User: The target is a protein tyrosine phosphatase from the Rhizobium/Agrobacterium group.

Target sequence: MRGLGAVVLAYGVYWAVLMAGGNFHAVVPGQVYRAAQPSAKDIAAYQQSYGIRSIINLRGASAGRAWYEDEVAEAAKRGIVHIDFRMSSSKLQSPERMEKLIALLKDAPKPLLIHCAWGADRTGLASALYLADVGKAPEAQAEGQLSIAFGHFALPFLSRAYPMDESFEQMEDRFGYPKSVWDHITSIGTTGEDAAGVAPLAG

Starting binder sequence: MSPEEERRLEKFREAIRLARRLADENAANPDGPPIAIHIQVDDDDDDSDDDDGDASVSITETSNGQTVIHVRIS

Co-folded model of the target and the binder:
């Protein structure tokens, strides 16, 4: 019980430290950056330091919310193209939705800033897709964007944000990556059907 | 991917490329009127309309006189 409490506290401190820096990181220096929800001051600083030309907001349009109105206004003031693309961190994303996101990531003016609320889950998926598709990165490097280093937990059945990992995994064939061990296990259990029965249930 | 899905995606890509060209033209013309570009991609969860990939453009002006080009892509 005390050991569990210490681990929880240590992680809470780590997470607070990440968020104190805005969870800001380069995905590809000079091209793509990731962060938690930026304030207007953050946007100004990122533009001045990194020359941000576009922002992809994965929280989606949120008219009337102060954070959204401030973000859109600051982007407009600085000539930053602002792009709203709503994504739920708790839902499996359809392959078609992921192709739209990849198209945005590829063609958005660079340098690009990607954000969600905490910069961990939805932003991690977008960053991984960018590395996999545009960056042609090895799978481990792309998947590293969906890791505890950025505040994301890839724990099946325990993490509400695990659908981000599943959404990336369903795109593995597109990137030429080997299928995950989990996919192999589920395929074995399906008696020769294409269990991947994949999901005509695109979310 | 089905041919229908490929068609929808190509329309979407064309809309993004148009928005990118607007952004590039705006950046290349700093002496022109100030223009902001705001792109909104619709959520696919709504089943009220099956015509995905359509784009619409509207133009507004802020109180500061800044032109805002809104591109909404479904």
């Amino acid at each position: 019980m005390r050991g569990l409490g210490a681990v929880v506290l240590a992680y809470g401190v780590y997470w607070a430290v990440l968020m104190a820096g805005g969870n800001f990181h380069a995905v590809v220096p000079g091209q793509v950056y990731r962060a938690a929800q930026p304030s207007a001051k953050d946007i100004a600083a990122y533009q001045q330091s990194y020359g941000i030309r576009s922002i992809i907001n994965l929280r989606g349009a949120s008219a009337g919310r102060a954070w959204y109105e401030d973000e859109v206004a600051e982007a407009a003031k600085r000539g930053i193209v602002h792009i709203d693309f709503r994504m739920s961190s708790s839902k499996l994303q359809s392959p078609e939705r992921m192709e739209k996101l990849i198209a945005l990531l590829k063609d958005a003016p660079k340098p690009l800033l990607i954000h969600c609320a905490w910069g961990a889950d939805r932003t991690g998926l977008a960053s991984a897709l960018y590395l996999a598709d545009v960056g042609k990165a090895p799978e481990a490097q792309a998947e590293g964007q969906l890791s505890i280093a950025f505040g994301h937990f890839a724990l099946p059945f325990l993490s509400r944000a695990y659908p981000m990992d599943e959404s990336f995994e369903q795109m593995e064939d597109r990137f030429g990556y080997p299928k995950s061990v989990w996919d192999h296990i589920t395929s074995i259990g399906t008696t020769g059907e294409d269990a991947a029965g994949v999901a005509p249930l695109a979310g | 991917m089905s041919p229908e899905e490929e068609r929808r995606l190509e329309k979407f890509r064309e809309a993004i490329r148009l928005a990118r060209r607007l952004a590039d033209e705006n950046a290349a013309n700093p002496d022109g009127p100030p223009i902001a570009i705001h792109i909104q991609v619709d959520d696919d969860d709504d089943d009220s309309d099956d015509d995905d990939g359509d784009a619409s453009v509207s133009i507004t002006e802020t109180s500061n006189g800044q032109t805002v080009i809104h591109v909404r892509i479904s």

Model: All structures and outcomes here are computed rather than measured, with each verdict on binding taken from a predicted score.

User: What happens when the binder changes Ile16 to Tyr, Ile37 to Met and Ser74 to Gln?

Model: This variant scores below the starting design, which is kept. On the binder's helix, Tyr16 still lies against target Leu104 and Asp107 and adds hydrogen bonds to the backbone of Asp107 and Ala108. On its first strand, Met37 preserves the contacts with target Val81 and His82, while terminal Gln74 loses a backbone hydrogen bond to target Lys100. These contacts do not clearly explain the drop.

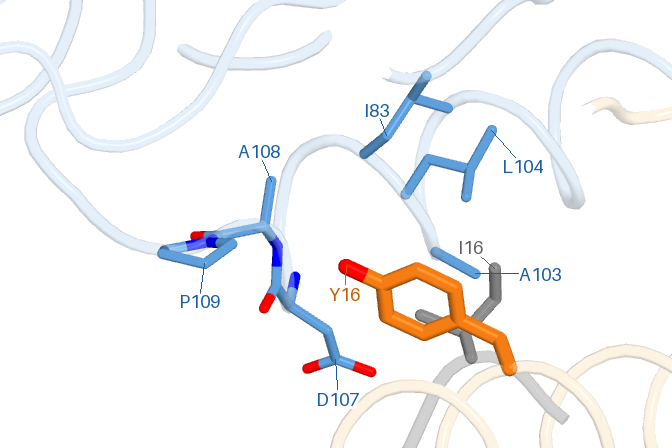
Binder Ile16 to Tyr near target Leu104, Asp107 and Ala108, with the old side chain gray, the new one orange and target residues blue. Dashes in these pictures mark polar contacts in a single prediction; the text follows the consensus of the predictions, so the two can differ.

User: What about Ala23 to Trp, His38 to Tyr and Asp43 to Glu?

Model: Together they are predicted to impair binding. Binder His38 hydrogen-bonds to target Tyr68 and Asp84 and rests against Val72 and His82, whereas tyrosine only grazes His82. That loss may outweigh the new packing of Trp23 against target Arg53, Val81 and Pro109, and the salt bridge from Glu43 to target Arg86.

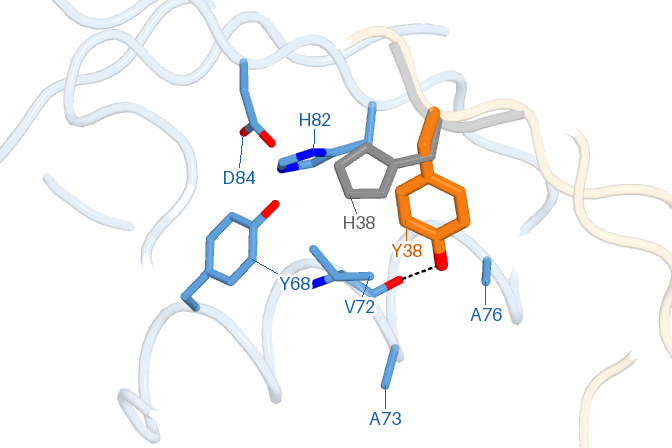
Binder His38 to Tyr, with target Tyr68, Val72, His82 and Asp84.

User: How do Ala27 to Tyr, Gln40 to Ile and Gln66 to Ile fare?

Model: The variant is superior by the score and becomes the best design so far, so all three carry forward. Tyr27, on the helix, lies against target Arg53, which alanine hardly reaches. Both isoleucines, on strands, make less contact than the glutamines: Ile40 eases away from target Ala61 and Asp84, and Ile66 gives up a hydrogen bond to the backbone of target Ala76. An aromatic ring beside arginine is a plausible source of the gain, though its effect is not isolated.

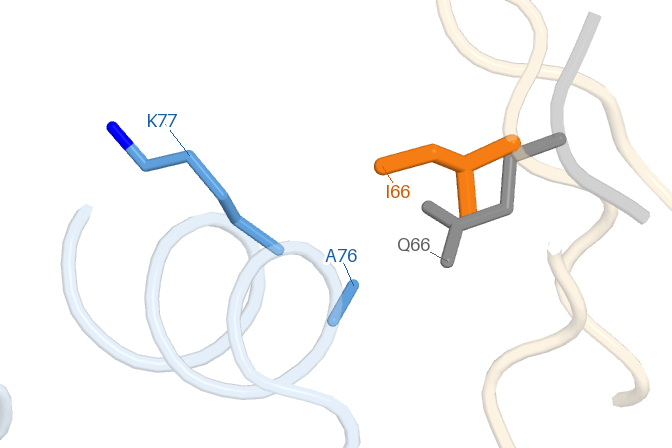
Binder Gln66 to Ile, with target Ala76 and Lys77.

User: On that design, what comes of Arg17 to Thr, Ile40 to Met, Asp43 to Glu and Asp44 to Pro?

Model: The set is predicted to be neutral and is not adopted. Binder positions 17 and 40 only brush the target before and after. In the binder's loop, Glu43 trades a salt bridge with target Lys100 for one with Arg86, and Pro44 settles against target Arg97. This loop seems to tolerate different arrangements.

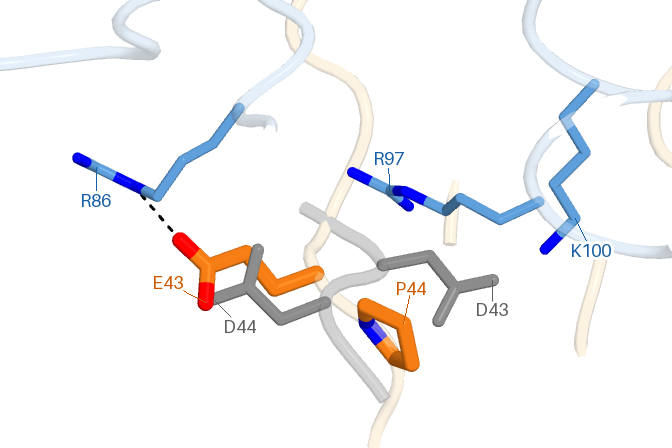
Binder Asp43 to Glu and Asp44 to Pro, with target Arg86, Arg97 and Lys100.

User: And Met1 to Tyr, Arg13 to His, Arg20 to Val and Ile66 to Leu?

Model: This scores below the best design so far. His13 touches target Ala103 but lacks arginine's salt bridge to Glu99. Val20 stays against target Pro109 but loses the hydrogen bond to the backbone of Asp107. Tyr1 gains a hydrogen bond to target Glu99 and Leu66 meets target Ala76, apparently too little to replace the long reach of the arginines.

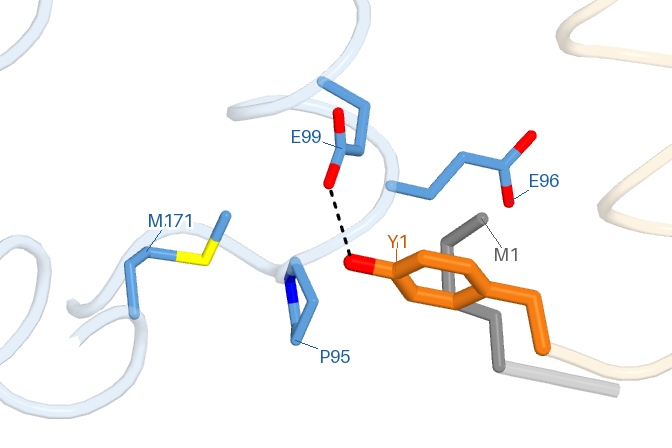
Binder Met1 to Tyr, with target Pro95, Glu96 and Glu99.

User: What do Glu5 to Asn, Ala23 to Arg and Ile40 to Leu do?

Model: They are predicted to be strongly deleterious. Arg23 puts a long, positive side chain against target Arg53, so crowding or repulsion may contribute. Asn5 replaces a like-charge pairing with target Glu96 by a hydrogen bond, and Leu40 remains peripheral. Elsewhere, binder Arg13 switches its salt bridge from target Glu99 to Asp107.

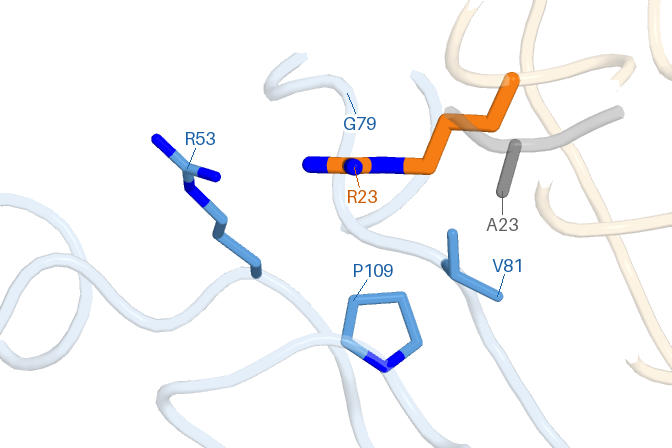
Binder Ala23 to Arg, with target Arg53, Val81 and Pro109.

User: How about Leu9 to Met, Phe12 to Met, His38 to Asn and Ile40 to Leu?

Model: The variant is far inferior by the score, and the binder shifts on the target. Leu9 and Phe12 both lean on target Lys100, and neither methionine does. Asn38 keeps hydrogen bonds to target Tyr68 and Asp84 and adds one to His82, but loses the ring's packing against Val72 and His82. Leu40 changes little. Hydrogen bonds alone seem unable to make up for the lost packing.

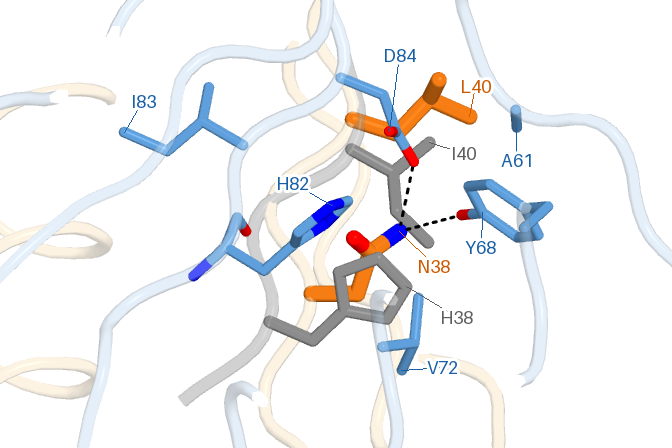
Binder His38 to Asn and Ile40 to Leu, with target Ala61, Tyr68, His82 and Asp84.

User: What follows from Arg20 to Trp, Ala23 to Glu, Ile37 to Ser and His38 to Ser?

Model: They are predicted to impair binding greatly. Ser37 keeps its backbone pairing with target His82 but no longer covers Val81, and Ser38 loses histidine's hydrogen bonds and packing. Binder Asp24 also loses its salt bridge to target Arg53. Trp20 spreads over target Val81, Ile83 and Asp107 through Pro109, and Glu23 reaches Val81, yet added helix contact does not appear to rescue a stripped strand.

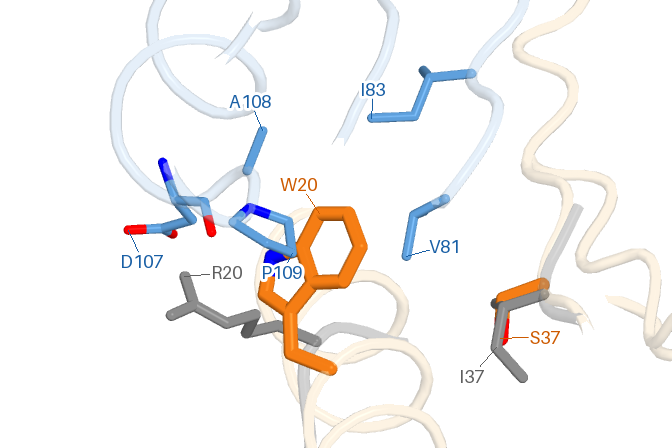
Binder Arg20 to Trp and Ile37 to Ser, with target Val81, Ile83, Asp107 and Pro109.

User: And Phe12 to Asp, Tyr27 to Glu, His38 to Thr and Val41 to Met?

Model: This scores far below the best design so far. The binder cannot be placed reliably, so its new contacts are unknown. The substitutions remove the rings that meet target Leu104, Arg53 and His82, and alter the valine beside target Phe85. Putting a charge on the nonpolar patch beneath binder Phe12 is probably costly, but the cause cannot be singled out.

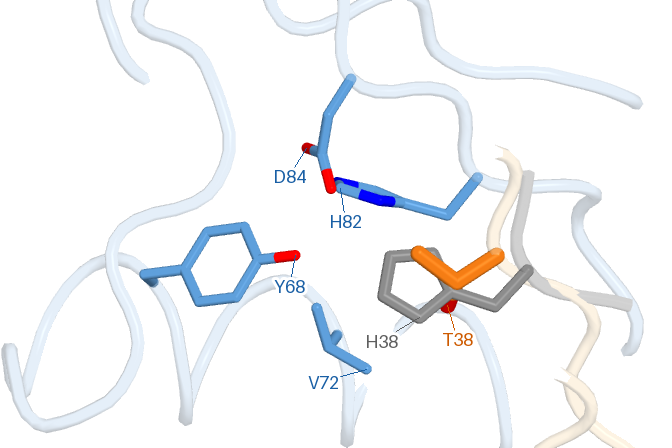
Binder His38 to Thr, with target Tyr68, Val72, His82 and Asp84.

User: What is the result of Leu9 to Asp, Ala36 to Phe and Asp43 to Gln?

Model: The combination is predicted to be deleterious. Phe36 extends alanine's contact with target Ala76 to Val72, Ala75, Ile80 and His82. However, Asp9 loses leucine's hold on target Glu99 and Lys100, and Gln43 gives up the salt bridge to that lysine. Leucine likely suits the hydrocarbon stems of those charged residues better than a short acid does.

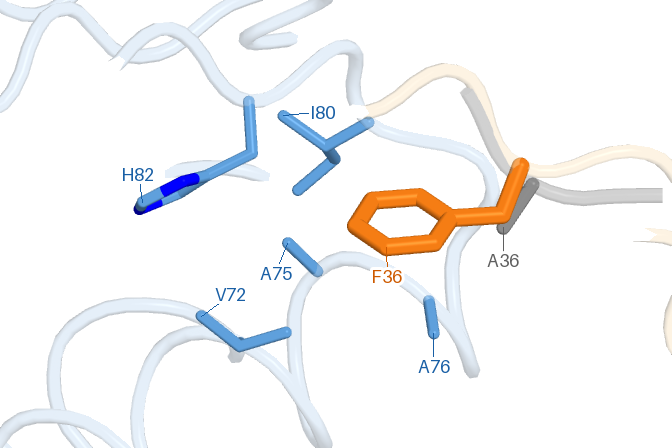
Binder Ala36 to Phe, with target Val72, Ala76, Ile80 and His82.

User: How does a variant with Glu5 to Gln, Phe12 to Leu, Ile40 to Ala and Asp44 to Glu compare?

Model: It is inferior by the score. Leu12 retains target Lys100 and Leu104 but misses Ala103, suggesting that it fills the patch less fully than phenylalanine. Gln5 gains a hydrogen bond to target Glu96, while binder positions 40 and 44 have little contact to lose. Binder Arg13 also leaves target Glu99 for Asp107.

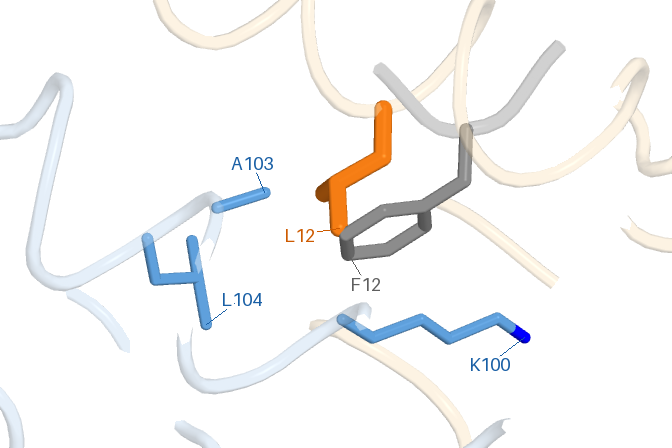
Binder Phe12 to Leu, with target Lys100, Ala103 and Leu104.

User: What about Met1 to Tyr, Phe12 to Ile and Tyr27 to Glu?

Model: These are predicted to impair binding severely. Ile12 also misses target Ala103, Tyr1 loses methionine's contact with target Glu96, and Glu27 swaps ring packing against target Arg53 for a salt bridge. Binder Arg8 and Arg13 lose their bridges to target Glu96 and Glu99. The new charge pair seems a poor exchange for these losses along the helix.

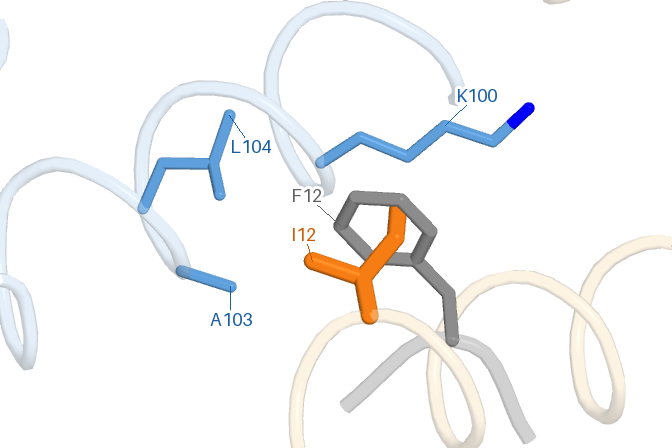
Binder Phe12 to Ile, with target Lys100, Ala103 and Leu104.

User: What happens with Glu10 to Ala, Ile39 to Val, Asp50 to Ser and Glu61 to Arg?

Model: This variant scores above the best design so far and replaces it, carrying all four substitutions forward. Val39, like isoleucine, pairs its backbone with target His82 and Asp84 and sits against Ile83. The other three positions make no lasting target contact before or after, though binder Ile16 now reaches target Ala103. The contacts offer little explanation; the binder's reduced negative charge might play a part.

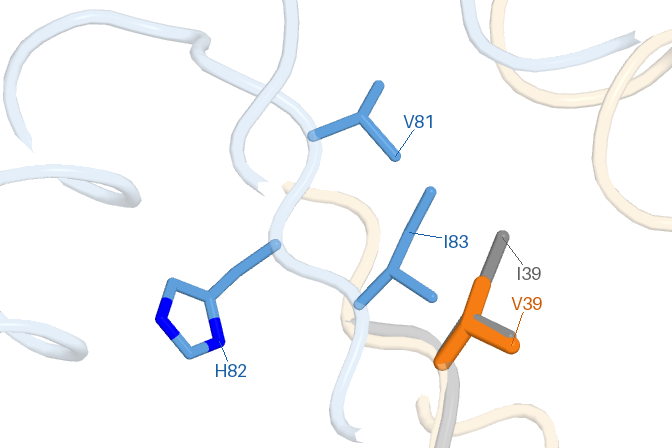
Binder Ile39 to Val, with target Val81, His82 and Ile83.

User: From there, what do Arg17 to Tyr, Tyr27 to Trp and Val41 to Ser give?

Model: The result is inferior by the score. Trp27 keeps target Arg53 and adds Val81, Pro109 and a hydrogen bond to the backbone of Gly79. Tyr17 loses a marginal contact with target Asp107. Ser41 keeps valine's contacts with target Asp84 and Phe85, so no cause is obvious, although a hydroxyl may suit that aromatic neighbor less well.

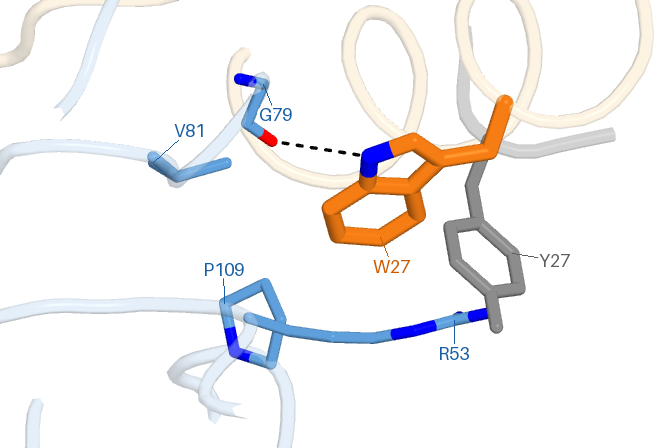
Binder Tyr27 to Trp, with target Arg53, Gly79, Val81 and Pro109.

User: And Ile16 to Val, Val39 to Ile and Asn64 to Ala?

Model: The variant scores about level with the best design so far, which stays. Val16 keeps target Leu104 and Asp107 but loses Ala103, Ile39 makes the same contacts as valine, and Ala64 remains off the interface. Either branched side chain seems acceptable at binder positions 16 and 39, although new loop salt bridges to target Arg86 and Arg97 could mask a cost.

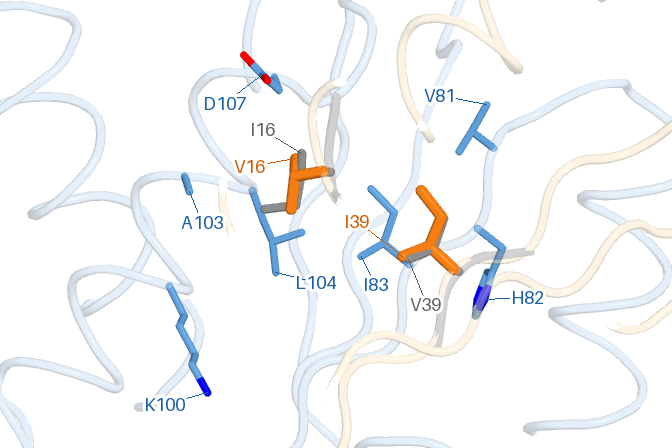
Binder Val39 to Ile and Ile16 to Val, with target Ile83, Ala103, Leu104 and Asp107.

User: How do Leu9 to Asp, Val39 to Ile and Asp43 to Glu fare?

Model: They are predicted to be deleterious. Asp9 again lets go of target Glu99 and Lys100, Ile39 preserves the strand contacts, and Glu43 loses aspartate's salt bridge, which in this design is to target Arg97. Since Ile39 and Glu43 each also appear in neutral variants, losing Leu9 is the likeliest cause.

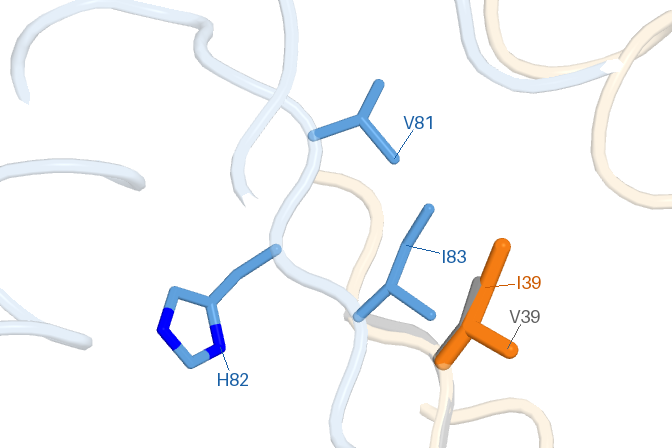
Binder Val39 to Ile, with target Val81, His82 and Ile83.

User: What comes of Glu5 to Ser, Arg20 to Leu and Ala36 to Lys?

Model: This scores far below the best design so far, and the binder sits differently. Leu20 loses the hydrogen bond to target Asp107 and the contact with Pro109, while Ser5 scarcely reaches target Glu96. Lys36 leaves target Ala76 to bond with Tyr68 and Asp84, and binder Tyr27 slips off target Arg53. The lysine's new bonds may come at the expense of the overall fit.

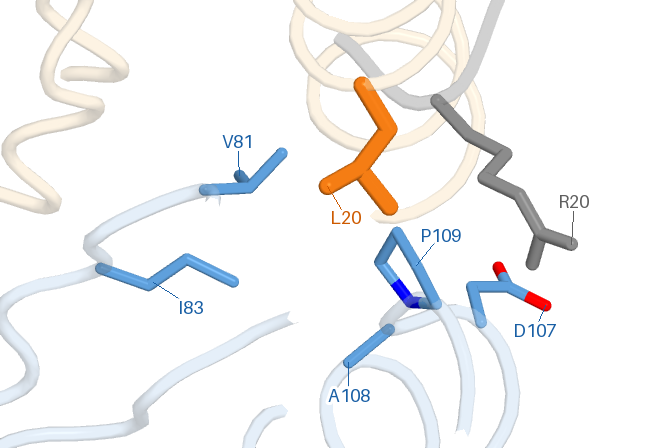
Binder Arg20 to Leu, with target Asp107, Ala108 and Pro109.

User: What about Glu5 to Trp, Arg20 to Asp, Tyr27 to Asp and Asp43 to Tyr?

Model: The variant is far inferior by the score. Asp20 forms a salt bridge with target Arg53 but abandons Asp107 and Pro109, Asp27 loses touch with the target, and Tyr43 cannot keep the bridge to target Arg97. Trp5 lies against target Glu99 instead of Glu96, while binder Leu9 and Phe12 both come off target Lys100. The helix appears to lose support at both ends.

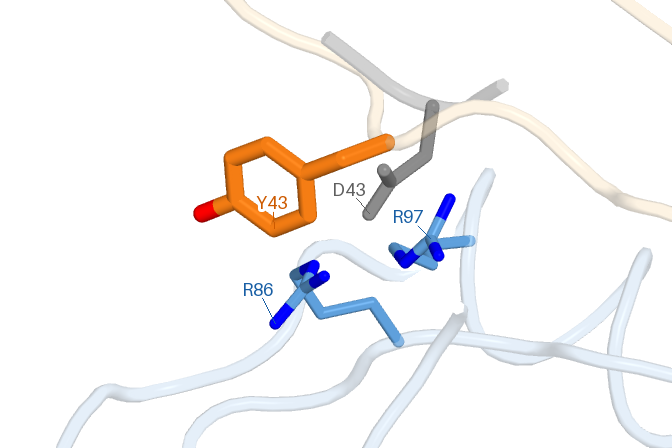
Binder Asp43 to Tyr, with target Arg86 and Arg97.

User: Which design is best overall, and what does this target want from a binder?

Model: The best design combines Ala27 to Tyr, Gln40 to Ile and Gln66 to Ile with Glu10 to Ala, Ile39 to Val, Asp50 to Ser and Glu61 to Arg. It scores above the start, and its interface is predicted with confidence.

Final binder sequence: MSPEEERRLAKFREAIRLARRLADENYANPDGPPIAIHVIVDDDDDDSDSDDGDASVSITRTSNGITVIHVRIS

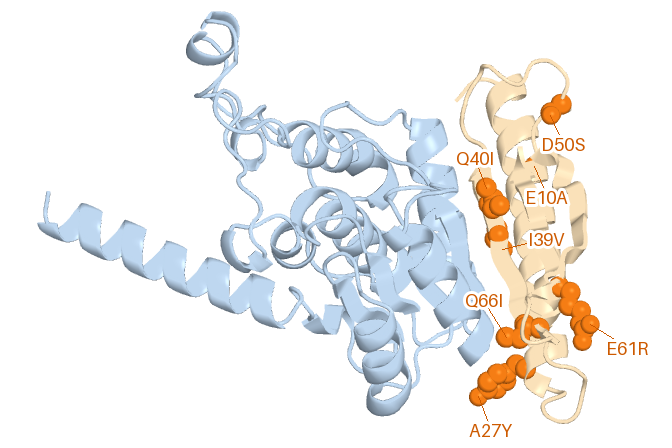
The whole final complex, with the target pale blue, the binder pale orange and side chains that differ from the start as orange spheres.

Because the substitutions come in groups, preferences at single positions are inferences. The predictions favor a binder strand that pairs its backbone with target His82 and Asp84, with branched nonpolar residues at 37, 39 and 41 covering target Val81, Ile83 and Phe85. Histidine suits binder position 38, where it supplies both ring packing and hydrogen bonds.

On the binder's helix, they favor Leu9, Phe12 and isoleucine or valine at 16 against the target helix from Glu99 to Asp107. Arg13 and Arg20 add polar links to target Glu99 and the backbone of Asp107. Near target Arg53, the favored binder arrangement is a small Ala23, an acidic Asp24 and an aromatic Tyr27, while positions 40, 43 and 44 look more permissive.

The predictions argue against acids at binder positions 9, 12, 20 and 27, serine at 37 or 41, larger residues at 23, and the tested replacements of Phe12, Arg20 and His38. They favor keeping these central contacts over trading them for extra bulk or salt bridges elsewhere.